Designing a minibinder against a B12-binding domain protein

The target was a B12-binding domain containing protein from Heliomicrobium modesticaldum.

Target sequence: MNRINVAQEHYCSAATQMIMAQLYPFVFSGPSKNRRLVATSVSGELHEIGIRMVADFLEMDGWDTYYLGASTPAANVVQALRDNNAQVLALSATMTFHVRNVEDMIRVVRAAKDVGNVKIMVGGYPFNIEKDLWRQVGADAYAADALAAVDTANRLVTGE

Starting binder sequence: MSEMEYADFLKWKVNQDFKYLDGHEIFNPDNKEVKEIVKEIKEELKEIEELLDEVEEELKEAAQ

Predicted complex (target, then binder):
């Protein structure tokens, strides 16, 4: 590189960090809709901005969002749904090999008697390139990006 | 990770930053402070995007 210079990589990372820091106060400025969502990723942290963007946009739309760390065990996801009285679970996957982890998560959540009817929305690259995959893993809906995720979450709770 | 894959990753990262900024304007359309922050950061991101485009073109030419 002539490689992508270490300074160029630092600029990209610094820009993302600056954006998050400067705009953080505005994420929580809107009135609450009294709607609750748990968000988690089955992927590693390299792609965390996508699910963080979903959570922040939902917060700005008036939802209370509860972001769980990446690779959160299914039992802990079930407990978070229960503890927060969540109406929607948002799951993201970055790589095709994560799809089985999403399917397994959904199966465990559906089997839990008190939260099995929660609405489940999936997103991420594997679901963008294979149009019926979200149905195959047992989700209730699919969102192509964070803005679509806001619209989809609202529709899921209104029964559309 | 190859140099091309890494360049693609950085371009993807910048694109996610643009989408995040756009969302803040969508959800806070009348907030002057948000608009000013978004405008300033978008100018910086455009410069970074242009640099990454140049790097990608150089890598493509070297691969031919």
């Amino acid at each position: 590189m002539n490689r992508i210079n270490v300074a160029q990589e630092h600029y990209c990372s610094a820009a993302t960090q600056m954006i998050m820091a400067q705009l953080y106060p505005f994420v929580f400025s809107g009135p609450s809709k009294n709607r609750r969502l748990v968000a988690t990723s089955v992927s590693g942290e390299l792609h965390e901005i996508g699910i963080r963007m979903v959570a922040d946009f939902l917060e700005m739309d008036g939802w209370d969002t509860y972001y769980l760390g990446a690779s959160t065990p299914a039992a802990n996801v079930v407990q978070a749904l229960r503890d927060n009285n969540a109406q929607v679970l948002a799951l993201s996957a970055t790589m095709t090999f994560h799809v089985r982890n999403v399917e397994d998560m959904i199966r465990v959540v559906r089997a839990a008697k008190d939260v099995g009817n929660v609405k489940i929305m999936v997103g991420g690259y594997p679901f963008n390139i294979e149009k019926d995959l979200w149905r195959q893993v047992g989700a209730d809906a699919y969102a192509a990006d964070a803005l679509a995720a806001v619209d989809t979450a609202n529709r899921l709770v209104t029964g559309e | 990770m190859s140099e091309m894959e890494y360049a693609d990753f950085l371009k993807w990262k910048v694109n996610q930053d643009f989408k995040y900024l756009d969302g803040h304007e969508i959800f806070n359309p009348d907030n002057k402070e948000v608009k000013e922050i978004v405008k300033e950061i978008k100018e910086e991101l455009k410069e970074i995007e242009e640099l990454l485009d140049e790097v990608e073109e150089e890598l493509k030419e070297a691969a031919q």

All structures and binding outcomes here were computed, not measured.

1. The binder mutation V14N replaced a helix 1 valine that only grazed target C12. All told, the mutant was predicted to bind far more weakly than the parent sequence, here the starting design. It had no reliable pose. So slight a contact did not explain the loss, though asparagine may have destabilized the helix or its packing.

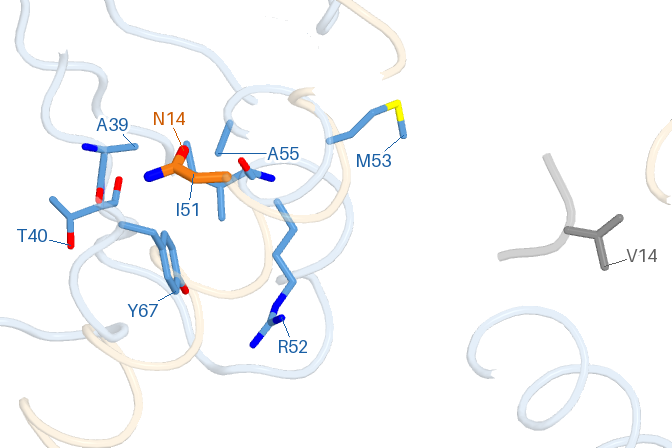
V14N overlaid on the parent pose near target I51, R52 and M53, with the old side chain gray, the new one orange and target residues blue. In every panel, a dashed line is a polar contact in that particular model; the text goes by what most predictions agree on, which may be fewer bonds.

2. Y6R, Y20K and N31M came together. In helix 1, Y6 lay against target I4 and E9, while Y20 met target I19, M20, M53 and F57 and hydrogen-bonded to D56. Loop residue N31 brushed target F26. The predicted effect was strongly unfavorable, and the binder could not be placed with confidence. A lysine facing a hydrophobic patch was one plausible cause.

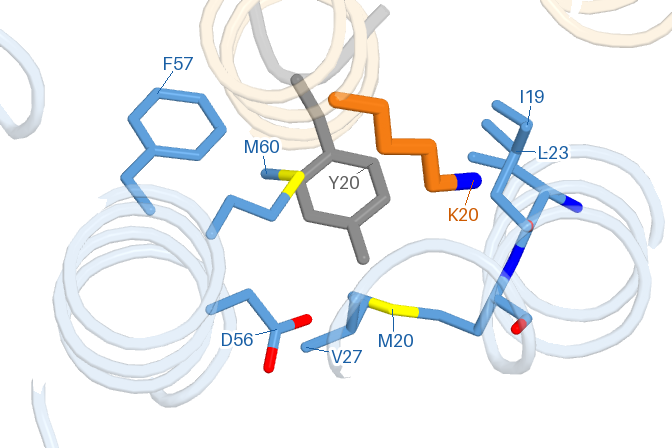
Y20K overlaid on the parent pose among target I19, M20, D56 and F57.

3. E3R, L21M and F27L altered helix 1. E3 had touched target M1, L21 had grazed target I19 and L23, and F27 had rested among target F57, M60, D61, L147 and V150. For predicted binding, the set was highly detrimental. No dependable pose emerged. Leucine may have filled the phenylalanine's site poorly, but its effect was not isolated.

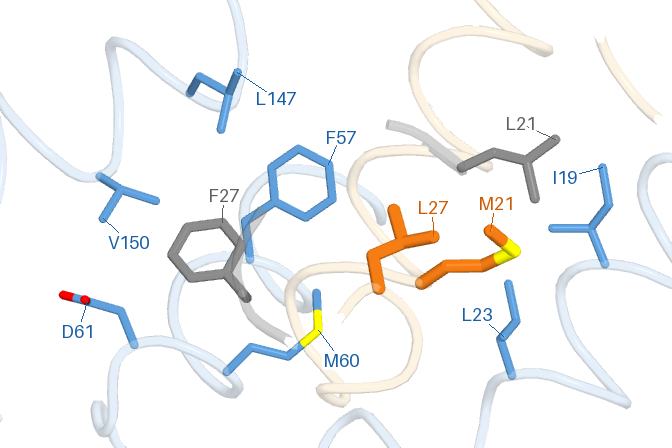
F27L and L21M overlaid on the parent pose near target I19, L23, F57 and M60.

4. Y20N, H24V and I48M changed the helix 1 tyrosine bonded to target D56, a histidine against target L23 and M60, and a helix 2 isoleucine against target Y11. The mutant showed essentially no change in computed affinity and was not kept. N20 retained only target M53, V24 met target L23 and F57, and M48 stayed on target Y11. New contacts from binder D8 to target Y125 and from binder F9 to target T94 and M95 may have offset the lost ring.

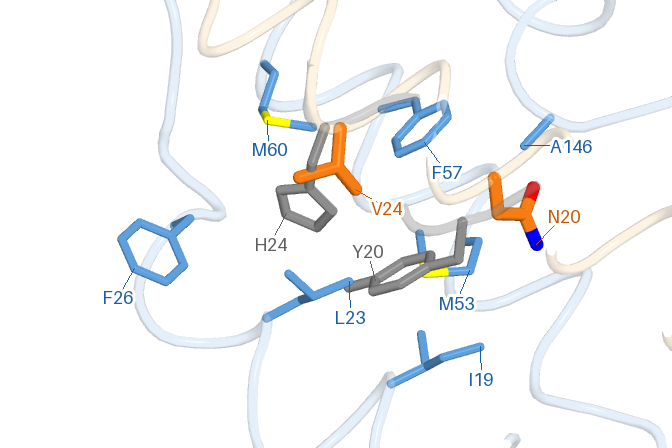
Y20N and H24V beside target L23, M53 and F57.

5. F27R, N28F and I37T replaced the ring lying between target F57 and L147, a loop asparagine skimming target F26, S29 and M60, and a helix 2 isoleucine on target L23 and F26. Predicted affinity sank below the parent's. R27 kept target M60 and formed a salt bridge with D61, F28 met target F26 and M60, and T37 made only glancing contacts. The new ion pair apparently could not repay the lost hydrophobic packing.

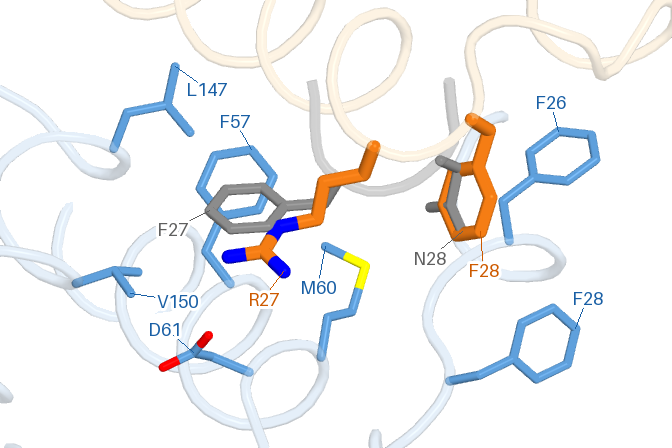
F27R and N28F beside target F26, F57, M60 and D61.

6. Q16Y changed a helix 1 glutamine that lay against target I49. Overall, the mutant was predicted to bind much more weakly. It yielded no trustworthy pose, perhaps because a rigid ring could not fit where the slender, flexible glutamine had.

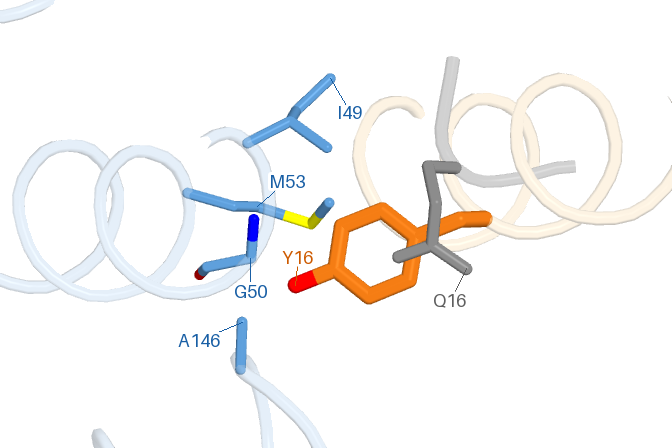
Q16Y overlaid on the parent pose near target I49, M53 and A146.

7. D17A, Y20E and V34S were combined. In helix 1, D17 had hydrogen-bonded to target T16 and touched I19, and Y20 had bonded to target D56. In helix 2, V34 had met target F26. The computed effect was very unfavorable, with no convincing pose. Possible causes included the lost hydrogen bonds, reduced hydrophobic contact and repulsion between binder E20 and target D56.

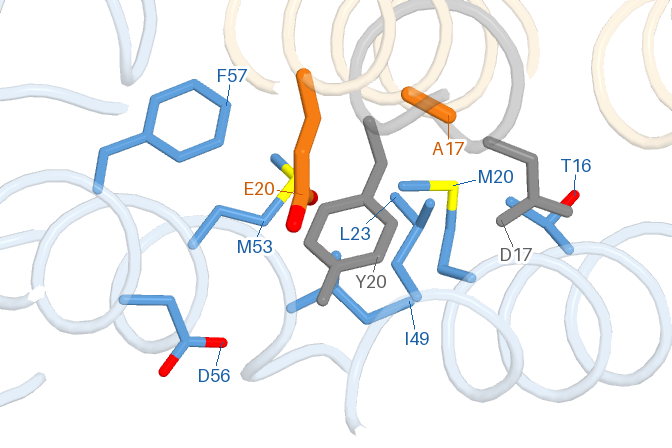
Y20E and D17A with target T16, M20, M53 and D56.

8. L51E replaced a helix 2 leucine that had no consistent target contact. For predicted binding it was beneficial, and the mutant became the parent sequence. E51 only brushed target Y11. Elsewhere, binder Y6 and D8 gained hydrogen bonds to target E9 and Y125, respectively, and binder F9 reached target T94, while packing against target D56 and V150 was lost. The benefit was probably indirect, through a shift in how the binder sat.

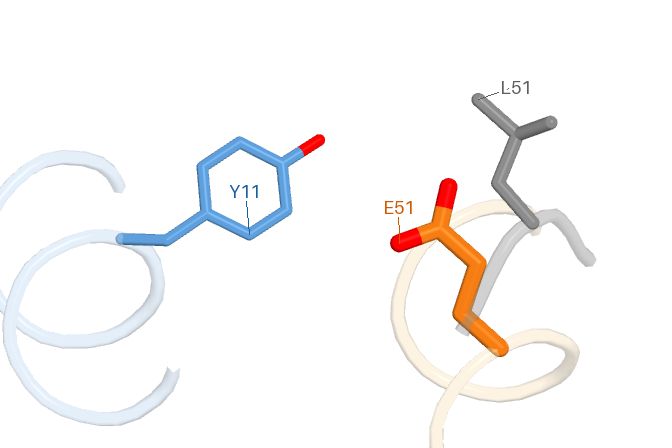
L51E beside target Y11.

9. E3W, V14F and Q16R all lay in helix 1. In the new parent, E3 formed a salt bridge with target R3, V14 grazed target C12, and Q16 hydrogen-bonded to the backbone of target A144 and touched D145. The mutant showed a large loss in predicted affinity. No reliable pose was found. Disrupted polar contacts or crowding by the larger side chains could have been responsible.

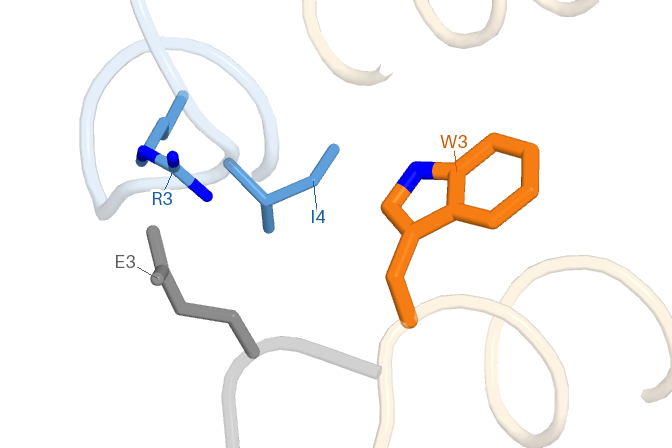
E3W overlaid on the parent pose near target R3 and I4.

10. N28L changed a binder loop residue that now rested on target F28. Predicted affinity stayed about level with the parent's, and the mutation was dropped. The leucine touched both F26 and F28 of the target, which suggested that extra hydrophobic contact from this loop was worth little.

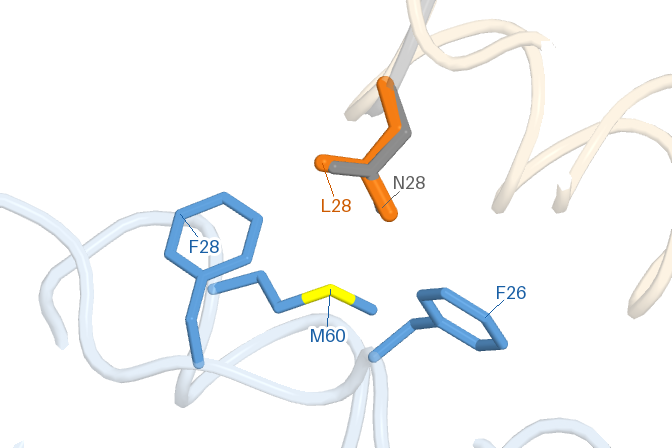
N28L beside target F26, F28 and M60.

11. E25L, V34L and V55I came next. E25 in helix 1 had no lasting target contact, while in helix 2 V34 met target F26 and V55 met target R3 and I4. All told, the mutant was predicted to bind more strongly, and it became the parent sequence. L25 remained away from the target, and L34 and I55 kept the same partners. Binder L21 gained target L23 as binder I37 lost it, and binder H24 gained target F26. Slightly larger aliphatic groups may have improved the fit, though no single mutation could be credited.

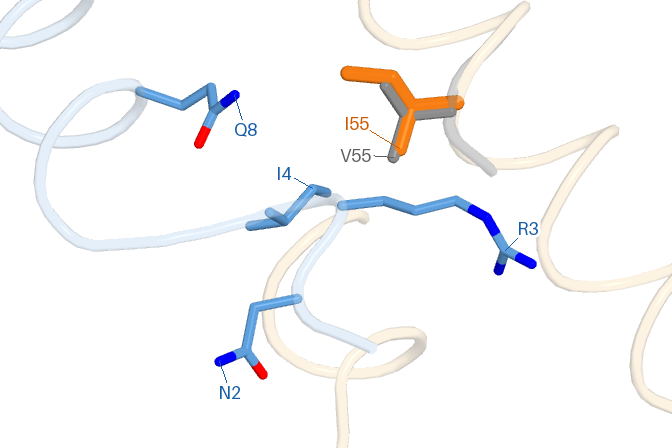
V55I beside target N2, R3, I4 and Q8.

12. K19N replaced a helix 1 lysine that formed a salt bridge with target D145. It had no appreciable predicted effect, so the lysine stayed. N19 hydrogen-bonded to the same aspartate, while binder F27 lost target L147. A neutral polar partner seemed able to stand in for the charge.

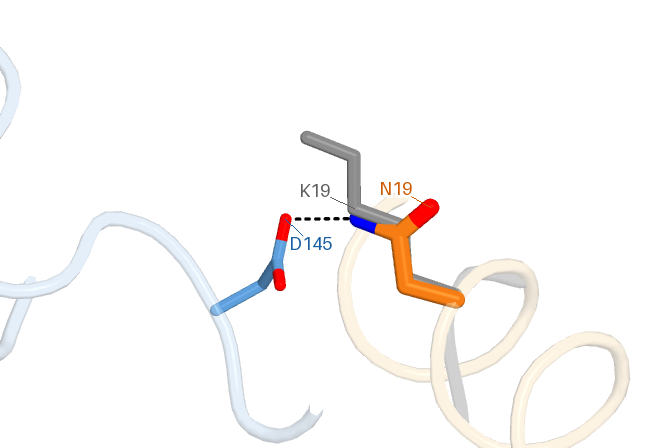
K19N beside target D145.

13. E5V, D17N and Y20H altered helix 1. E5 had skimmed target Y125, D17 had bonded to target T16, and Y20 had covered target I19, M20, L23, M53 and F57 while bonding to D56. For modelled binding, the combination was severely detrimental. V5 still skimmed target Y125, N17 bonded to target Y11 instead of T16, and H20 kept only target M53 and F57. Weakening two neighboring contact points at once probably contributed.

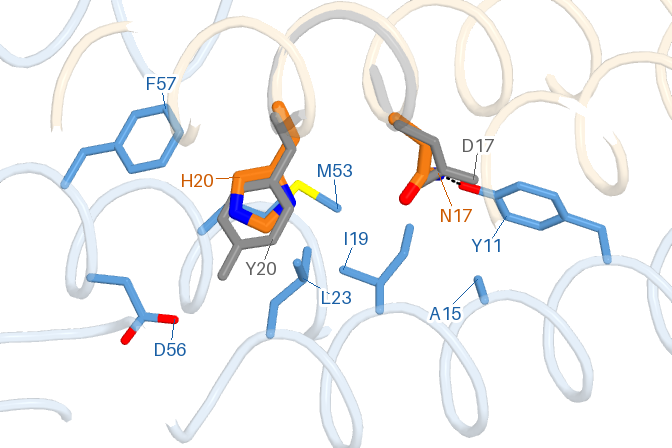
Y20H and D17N with target Y11, I19, M53 and F57.

14. F9M, L34M and I41L exchanged hydrophobic residues. F9 in helix 1 had touched target E9, T94, M95 and Y125, and in helix 2 L34 and I41 had touched target F26 and I19, respectively. Computed affinity was about unchanged, and the parent was retained. M9 lost only target E9, M34 added target L23, and L41 added target M18 and Q22. These sites appeared to accept several nonpolar shapes.

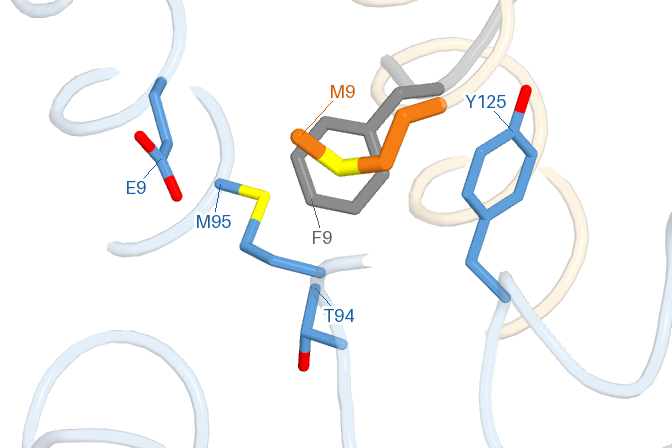
F9M among target E9, T94, M95 and Y125.

15. E5I, W12V and I48V changed a helix 1 glutamate grazing target Y125, a helix 1 tryptophan spanning target G124, Y125 and N128, and the helix 2 contact with target Y11. Predicted affinity fell far below the parent's, and the pose was uncertain. Valine probably could not replace the broad indole surface, and added beta-branched residues may have strained helix 1.

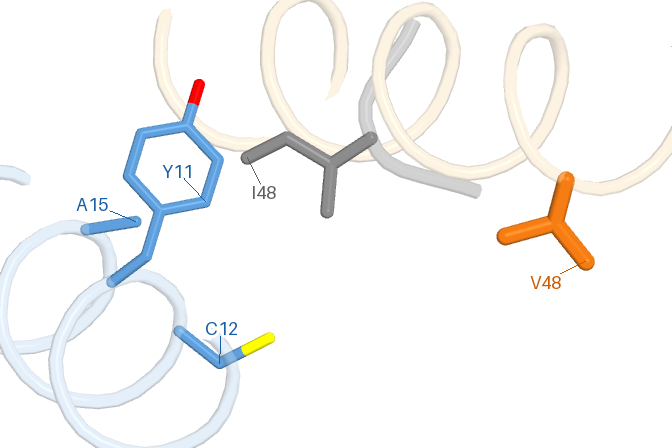
I48V overlaid on the parent pose near target Y11, C12 and A15.

16. D17V, H24L and F27R lay along helix 1. D17 had bonded to target T16, H24 had met target L23, F26 and F57, and F27 had contacted target F28, F57, M60, D61 and L147. Altogether, the mutant was predicted to bind far more weakly. V17 moved to target Y11 and M18, L24 traded target F26 for M60, and R27 kept only target M60. Binder K13 also lost its hydrogen bond to target S13. The combined loss of polar bonds and aromatic packing was the likely cause.

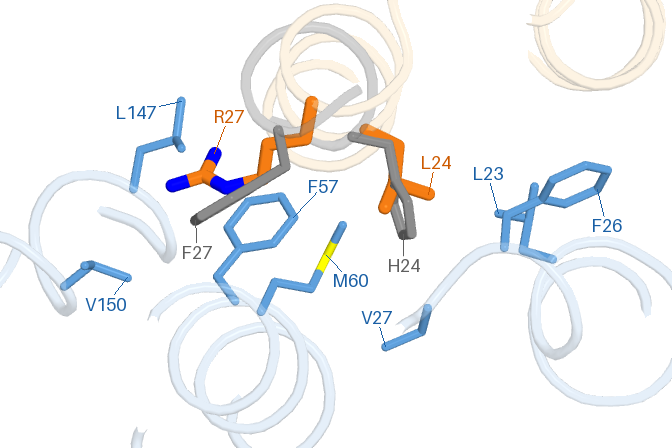
F27R and H24L with target L23, F26, F57 and M60.

The best design was mutant 11, which carried E25L, V34L, L51E and V55I. It had a confidently modelled interface and was predicted to bind far better than the start.

Final binder sequence: MSEMEYADFLKWKVNQDFKYLDGHLIFNPDNKELKEIVKEIKEELKEIEEELDEIEEELKEAAQ

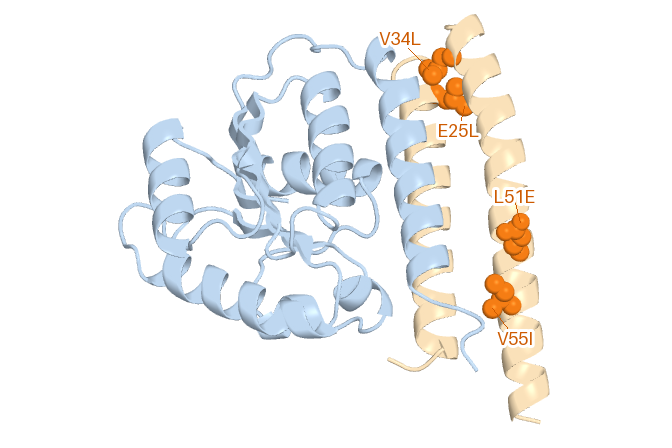
The final complex, with the target pale blue, the binder pale orange and side chains that differ from the start as orange spheres.

The predictions favored an interface carried mainly by binder helix 1. Aromatic Y20 and F27 covered the target's hydrophobic surface around I19, M53, F57 and M60, while binder F9 and W12 lay against target Y125. Polar binder residues supplied hydrogen bonds: Y6 to target E9, D8 to target Y125, K13 to target S13, Q16 to the target A144 backbone and D17 to target T16. On helix 2, the predictions favored nonpolar side chains at 34, 37, 41, 48 and 55, and glutamate over leucine at 51.

The clearest binder changes to avoid were V14N and Q16Y, each predicted to be very damaging alone. Every mutant that replaced D17, F27 or W12, or put a charge at position 20, also lost predicted affinity, although always alongside other mutations. Y20 was not indispensable, since asparagine was tolerated there in one combination. The predicted gains came from changes around the edges of the interface that left its central side chains in place.